Side-chain changes in a nanobody against a staphylococcal DUF7166 protein

The target, a DUF7166 domain-containing protein from Staphylococcus (possibly one domain of it): MEQEQKDVIQDIYTTLGTTVGDKATEYEHHFKEGHNEWTETVDREQNLQAIIEWAIQQIENNFDGVK

The starting nanobody: QVQLVETGGGLVQPGGSLRLSCAASGFNFRYYSMGWARQVPGKGLEWVSRIQSEGSTNYQDSVKGRFTISRDNAKSTVYLQMNSLKPEDTAVYYCAKIDFDGDVALALWGQGTQVTVSS

Predicted structure:
């Protein structure tokens, strides 16, 4: 396994591990569109959904044949 | 190559309705949050709405109750139903593919579609 792929797996593992233990009910997500930046407060369900989407995308983008 | 193609803009009277569509290709649409932003004349780009892959939504306060974002994952298409349109909604509307990295969400958008609300 390439070091870059190991780093991706480590990032997923760490993020999911932090998320599993997280008890917050409000989360701040930061956004950029072009040169504009803003933040949005989201609830726990939306935060979990975003993290799940991110993890799937990391796997898909960094490992061949996963789709 | 990621492609986003916005359609459905036009000229409408205040109080009217339009439905914008965004056809997406070049990525696995069903796992990405999507959104709409707009370029208002004389202002910078501002976000309008977002929709997560499973359908959870967020809206800018000024459009809540008037605009509805939706998606059809089978058609790789996101929609913006705009009701009760006001002159202030006049803008070029852009569809966005949203990548969240745990800290910052980055957006890639298409060419836009013009919406003009005028008497």
């Amino acid at each position: 396994m390439e070091q870059e792929q190991k780093d991706v797996i480590q990032d997923i593992y760490t993020t999911l591990g932090t998320t599993v233990g997280d008890k917050a009910t409000e989360y701040e997500h930061h956004f950029k569109e072009g040169h504009n930046e803003w933040t949005e407060t989201v609830d726990r369900e939306q935060n979990l959904q975003a993290i799940i989407e991110w993890a799937i995308q990391q796997i898909e983008n960094n490992f061949d044949g996963v789709k | 190559q990621v492609q986003l193609v916005e359609t459905g803009g036009g000229l409408v009277q205040p109080g009217g309705s339009l439905r914008l569509s965004c056809a997406a290709s070049g990525f696995n649409f069903r796992y990405y949050s999507m959104g709409w932003a707009r370029q208002v004349p004389g202002k910078g780009l501002e976000w309008v709405s977002r929709i997560q892959s499973e359908g959870s939504t967020n809206y800018q306060d000024s459009v809540k109750g008037r605009f509805t974002i939706s998606r059809d994952n089978a058609k790789s298409t996101v929609y913006l139903q705009m009701n009760s349109l006001k002159p202030e909604d006049t803008a070029v509307y852009y569809c966005a593919k949203i990548d969240f990295d745990g800290d910052v969400a980055l957006a890639l958008w298409g060419q836009g579609t013009q919406v003009t609300v005028s008497s």

Numbering is sequential along each chain and follows no antibody scheme. All structures and binding effects are computed, and none has been tested experimentally.

The site has a helical part and a strand part. The target's helical surface presents Gln46, Gln49, Ala50, Glu53, Trp54, Gln57 and Glu60, while its strands carry His29 through Glu33, Trp38 and Glu40. The nanobody meets them with its three loops, CDR1 to CDR3, and some framework residues. Each change is made to the working design, the best so far, and judged against it.

Design 1. The change p.Ala107Leu appears inconsequential for predicted binding. In CDR3, alanine makes a backbone hydrogen bond with target Lys32, whereas leucine rests against target Trp38. Framework Trp47 and Trp109 gain hydrogen bonds to target Glu40 and Glu33, respectively. The exchange seems even, and alanine stays.

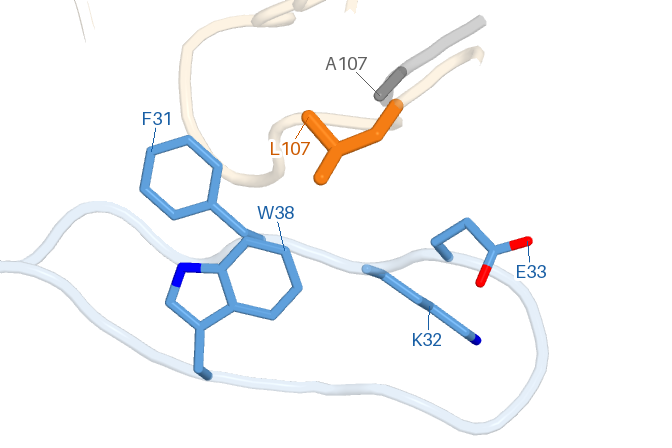
The change p.Ala107Leu, with the old side chain gray, the new one orange, and target Phe31, Lys32, Glu33 and Trp38 blue. The close-ups each come from a single predicted structure, whose polar contacts are dashed; the text follows the consensus of the predictions, so the two can differ.

Design 2. The prediction for p.Gln52Lys is a probable loss in affinity. This CDR2 glutamine lies against target Gln46 and Gln49 and hydrogen-bonds to the backbone of the former. Lysine yields no reliable pose, perhaps because its charge is poorly accommodated between neutral amides, and is not kept.

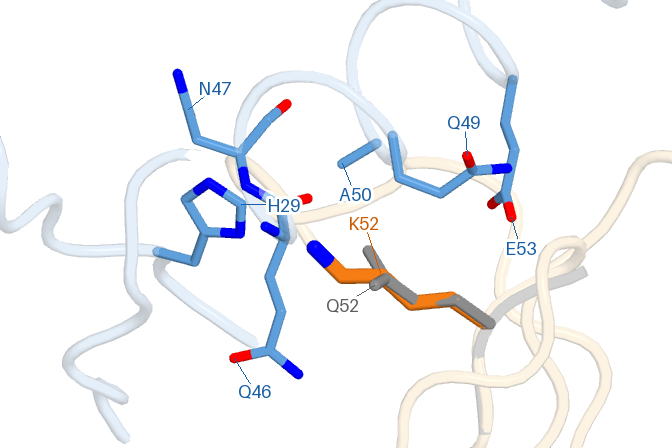
The p.Gln52Lys variant laid onto the earlier pose, near target Gln46, Gln49 and Ala50.

Design 3. In the model, p.Phe100Ile renders the binder no more or less sticky toward the target. The CDR3 phenylalanine touches target His29 and Ala50, while isoleucine touches target Trp54. One nonpolar contact apparently substitutes for another, and the working design stands.

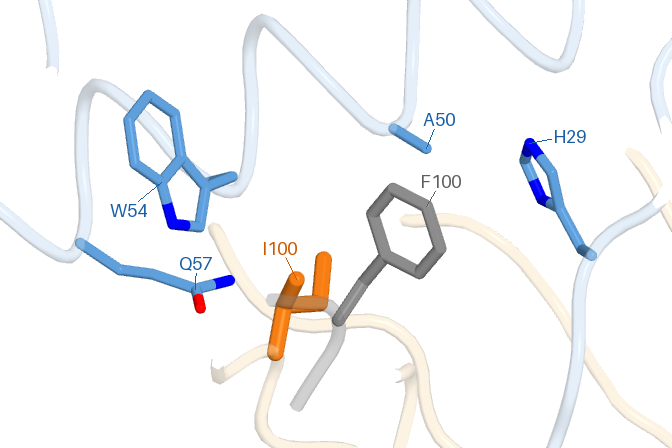
The change p.Phe100Ile among target His29, Ala50, Trp54 and Gln57.

Design 4. The change p.Ser53Arg appears detrimental to modelled binding. Serine, in CDR2, hydrogen-bonds to target Gln49 and Glu53 and also holds that glutamate through its backbone. Arginine might seem a natural partner for an acid, but the variant cannot be placed with confidence, which suggests too little room. Serine remains.

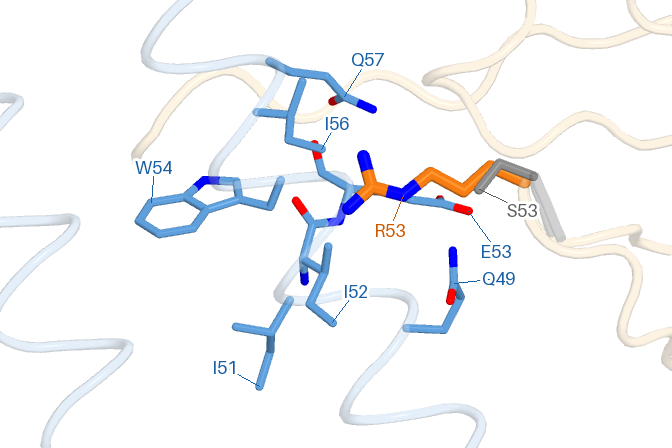
The p.Ser53Arg variant laid onto the earlier pose, near target Gln49, Glu53 and Ile56.

Design 5. For p.Ala105Gly, the expectation is no real difference in affinity. This CDR3 residue keeps its backbone hydrogen bonds with target His30 and Lys32, which need no side chain. Its contact with target Phe31 goes, as does the backbone bond from binder Ser33 to target Glu53, at little apparent cost. The change is not adopted.

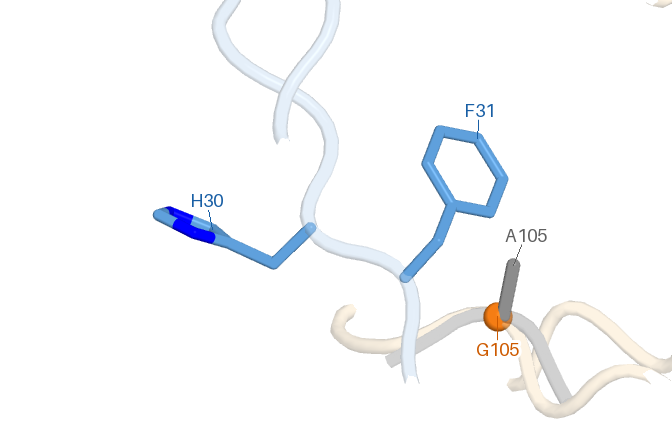
The change p.Ala105Gly beside target His30 and Phe31.

Design 6. As computed, p.Ser53Tyr renders the binder less sticky toward the target. Tyrosine retains a hydroxyl, but probably holds it too far out to reproduce serine's bonds to target Gln49 and Glu53. No dependable pose emerges, again suggesting that bulk is the difficulty, and serine stays.

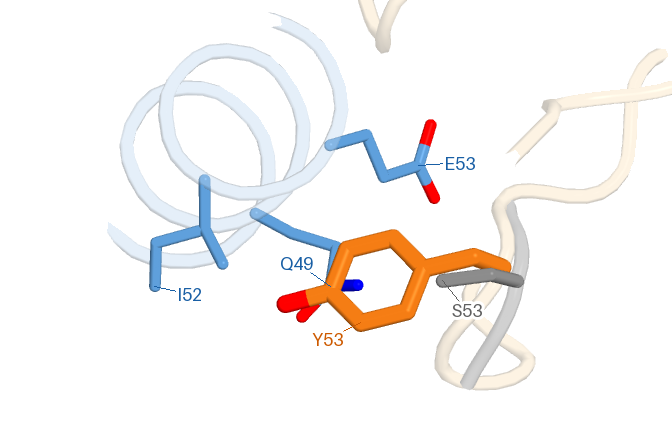
The p.Ser53Tyr variant laid onto the earlier pose, near target Gln49, Ile52 and Glu53.

Design 7. The change p.Asn58Asp appears harmful to predicted binding. The CDR2 asparagine hydrogen-bonds to target Gln46, while the aspartate variant has no well-defined placement. Aspartate is similar in shape, but its side chain cannot donate a hydrogen bond and may be repelled by nearby target Glu40. Asparagine is retained.

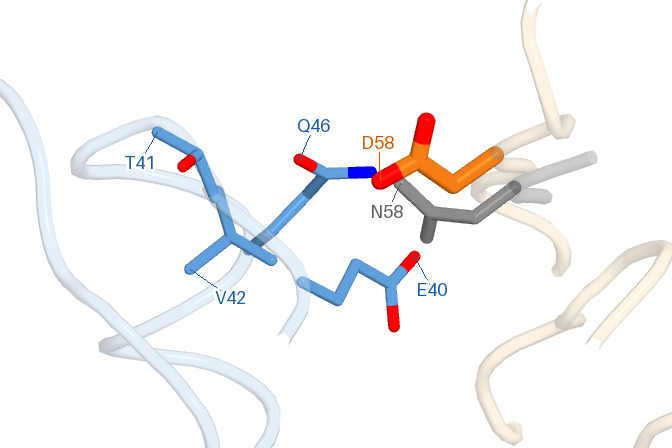
The change p.Asn58Asp near target Glu40, Val42 and Gln46.

Design 8. The computed verdict on p.Tyr32Ser is probably no real difference in affinity. The CDR1 tyrosine leans on target Gln57, which serine only grazes. Other contacts seem to balance: binder Lys97 gains a hydrogen bond to target Gln57, for example, while binder Leu106 and Ala107 lose contacts with target Lys32. Tyrosine stays.

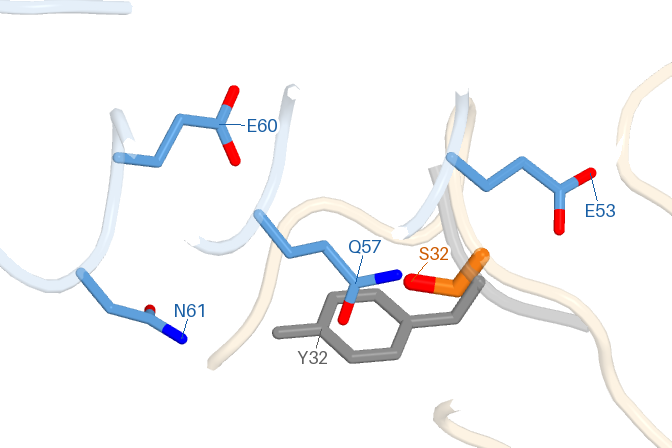
The change p.Tyr32Ser near target Glu53, Gln57 and Glu60.

Design 9. In the model, p.Gln52Phe makes the binder stickier toward the target. Phenylalanine gives up the hydrogen bond to the backbone of target Gln46 but still lies against that residue and target Gln49. Binder Arg50 also gains a hydrogen bond to target His29. A flat, nonpolar ring may cover these glutamines better than a flexible polar chain does. This becomes the working design.

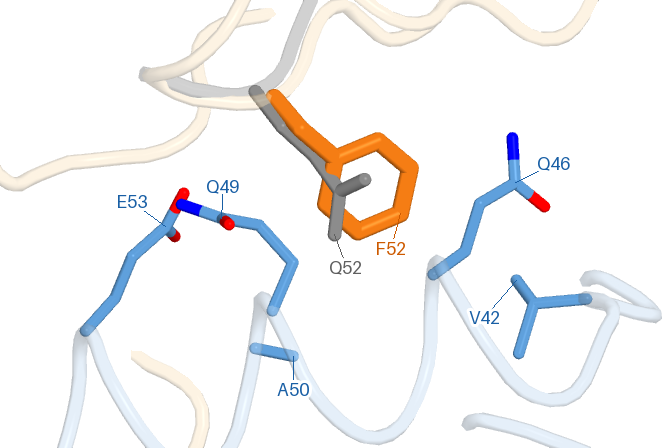
The change p.Gln52Phe among target Val42, Gln46, Gln49 and Ala50.

Design 10. The change p.Ser53Ala appears neutral for predicted binding. The hydroxyl's bonds to target Gln49 and Glu53 disappear, and binder Asn28 loses its packing against target Glu60. Alanine preserves the backbone bond and close fit to target Glu53, so small size seems to matter more here than the hydroxyl. The working design keeps serine.

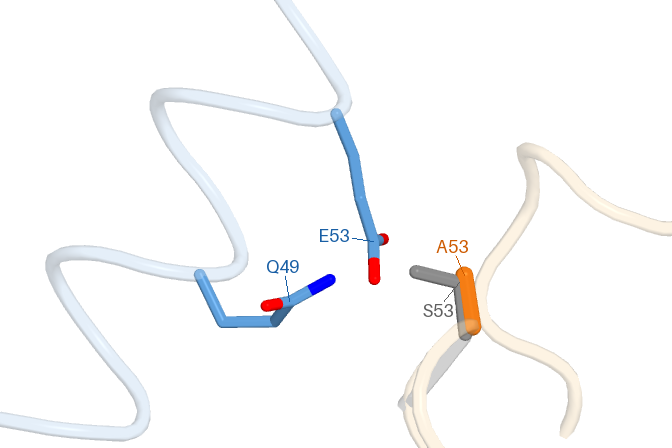
The change p.Ser53Ala beside target Gln49 and Glu53.

Design 11. The prediction for p.Arg50Tyr is a likely loss in affinity. This CDR2 arginine forms a salt bridge with target Glu40, hydrogen-bonds to target His29 and lies along target Phe31. The tyrosine variant finds no convincing pose, plausibly because a neutral ring cannot replace the charge pairing. Arginine stays.

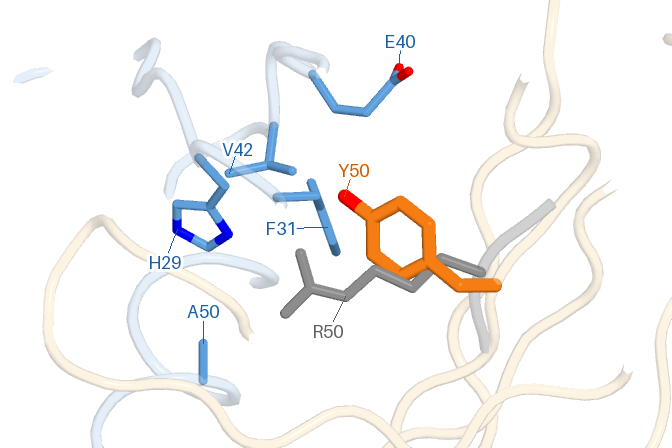
The change p.Arg50Tyr among target His29, Phe31 and Glu40.

Design 12. As modelled, p.Phe100Tyr renders the binder far stickier toward the target. The ring leaves target His29 and sits against target Ala50, Glu53 and Trp54. Its new hydroxyl bonds to that glutamate, and its backbone to target Gln57. Among other shifts, binder Tyr32 gains a hydrogen bond to target Glu60 and binder Tyr31 loses one to target Gln57. The hydroxyl probably anchors the ring against the helix, and the change is carried forward.

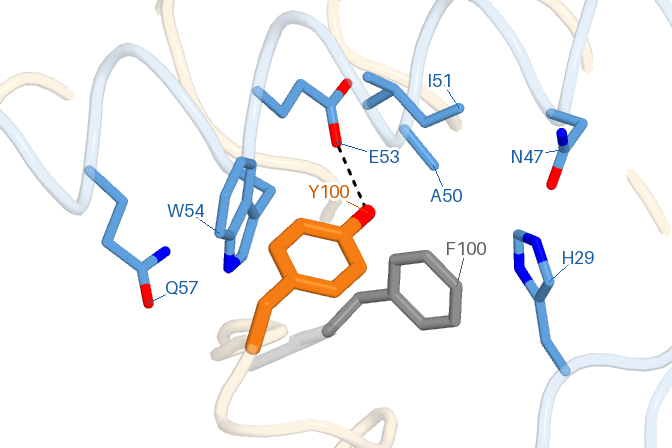
The change p.Phe100Tyr among target Ala50, Glu53, Trp54 and Gln57.

Design 13. The change p.Ser56Gly appears strongly detrimental to predicted binding. This CDR2 serine only brushes target Gln46, and glycine makes no lasting contact, so local contacts do not explain so large an effect. Glycine may loosen the loop, and distant contacts do lapse, including that of binder Trp47 with target Phe31. Serine is kept.

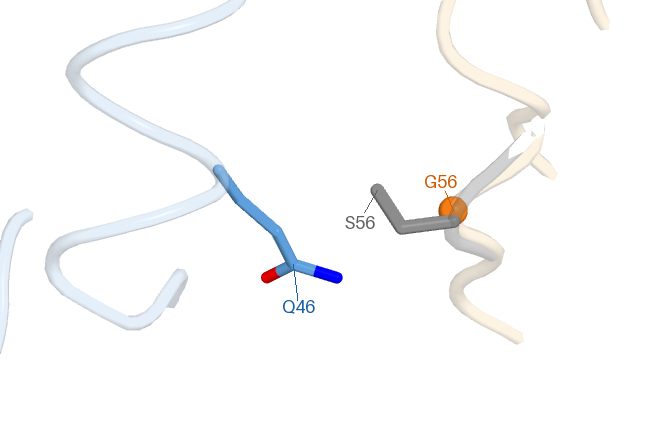
The change p.Ser56Gly near target Gln46.

Design 14. For p.Val104Glu, a loss in affinity is expected. In the working design, this CDR3 valine touches target His29 and Phe31 and makes the backbone bonds to target His30 and Lys32 that binder Ala105 made at the start. Glutamate trades these for a salt bridge with target Lys32. The charge pair seems poor compensation for the packing and strand pairing, and valine remains.

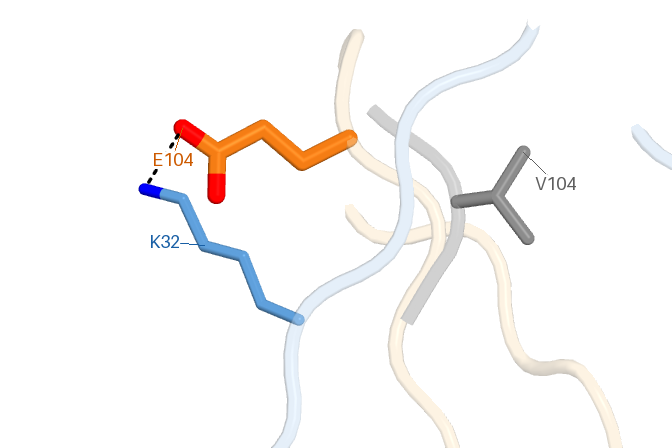
The change p.Val104Glu beside target Lys32, with the old binder laid onto the new pose.

Design 15. In the model, p.Phe52Tyr leaves the binder far less sticky toward the target. The ring still meets target Gln46 and Gln49 and now reaches target Ala50. However, binder Arg50 and Asn58 lose their respective hydrogen bonds to target His29 and Glu40, and binder Trp47 leaves target Phe31. The added hydroxyl may crowd a closely fitted region, and phenylalanine stays.

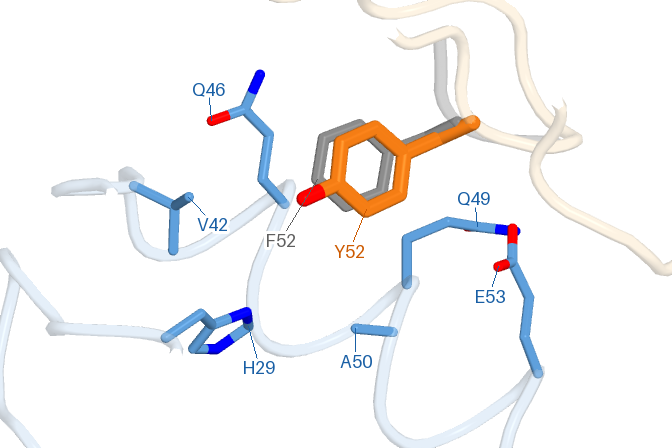
The change p.Phe52Tyr among target His29, Gln46, Gln49 and Ala50.

Design 16. The change p.Phe52Val appears highly damaging to computed binding, and no trustworthy pose results. Valine is nonpolar but short and branched, and probably cannot span target Gln46 and Gln49 as the ring does. Hydrophobicity alone seems insufficient, and the working design is unchanged.

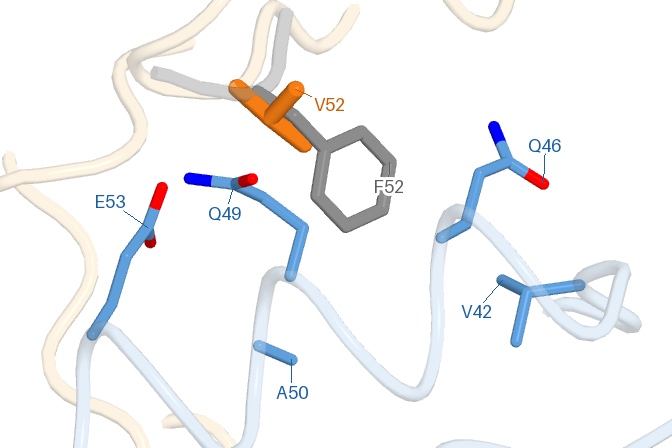
The change p.Phe52Val near target Val42, Gln46 and Gln49.

Design 17. The prediction for p.Glu54Asn is a probable gain in affinity. The CDR2 glutamate simply rests against target Gln49, whereas asparagine also hydrogen-bonds to it, and binder Ser56 gains a bond to target Gln46. Removing a negative charge near target Glu45 may help as well. The change enters the working design.

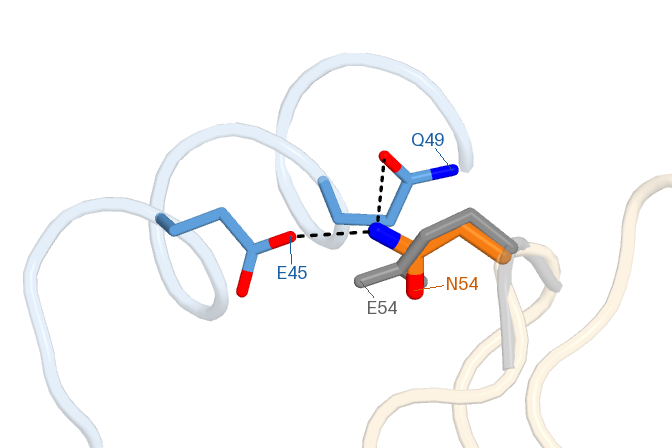
The change p.Glu54Asn beside target Glu45 and Gln49.

Design 18. As computed, p.Ser33Gly leaves the binder about as sticky as before. This CDR1 position loses its side-chain hydrogen bond to target Glu53 but keeps the backbone one. The glutamate has other partners in binder Ser53 and Tyr100, which may make the loss tolerable. Serine is retained.

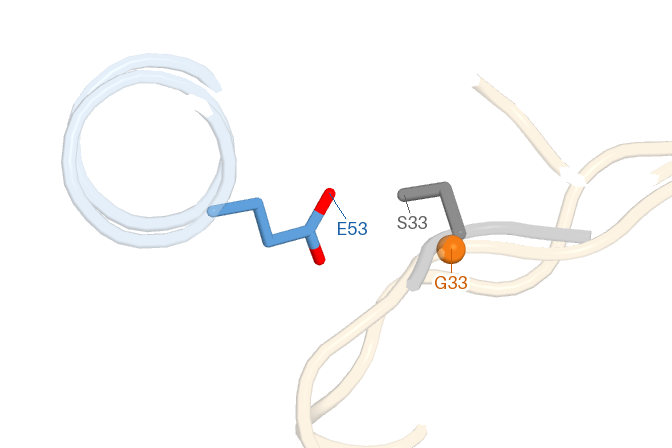
The change p.Ser33Gly beside target Glu53.

Design 19. The change p.Tyr100Val appears detrimental to predicted binding. Valine touches only target Trp54, giving up the contact with target Ala50 and the hydrogen bonds to target Glu53 and Gln57. It presumably lacks the reach and polar tip that suit this stretch of helix, and tyrosine stays.

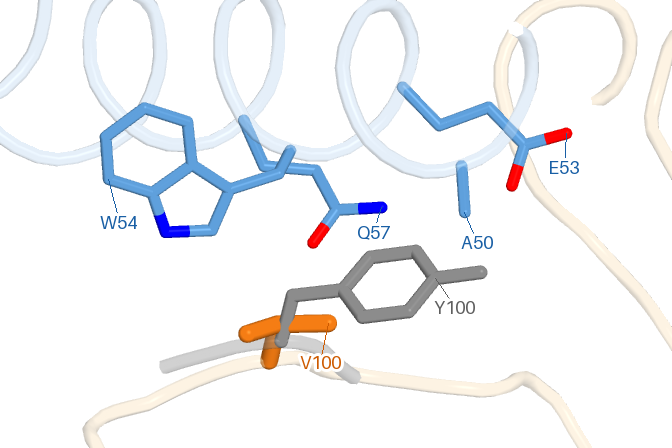
The change p.Tyr100Val among target Ala50, Glu53, Trp54 and Gln57.

The best design overall carries p.Gln52Phe/p.Glu54Asn/p.Phe100Tyr. Its interface is modelled with confidence, and it is predicted to bind far better than the starting nanobody.

Its sequence: QVQLVETGGGLVQPGGSLRLSCAASGFNFRYYSMGWARQVPGKGLEWVSRIFSNGSTNYQDSVKGRFTISRDNAKSTVYLQMNSLKPEDTAVYYCAKIDYDGDVALALWGQGTQVTVSS

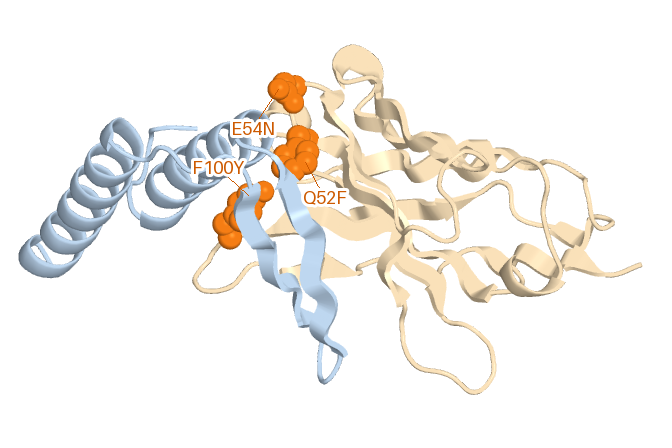
The whole final complex, with the target pale blue, the binder pale orange and the side chains that differ from the start as orange spheres.

Against the target's helical surface, the predictions favor two distinct aromatic residues. Binder position 100 does best with tyrosine, which lies against target Trp54 and bonds to target Glu53. Binder position 52 does best with phenylalanine over target Gln46 and Gln49, and lysine, tyrosine and valine are disfavored there. Nearby in CDR2, the models prefer a small residue at 53, serine over glycine at 56, and asparagine over the acids tried at 54 and 58.

Along the target's strands, the predictions favor keeping binder Arg50 opposite target Glu40, and binder Val104 against target Phe31 with its backbone paired to target Lys32. Binder positions 32, 33, 105 and 107 tolerate the single alternative tried at each. The changes to avoid are those that crowd CDR2, remove its arginine or trade CDR3 backbone pairing for a salt bridge.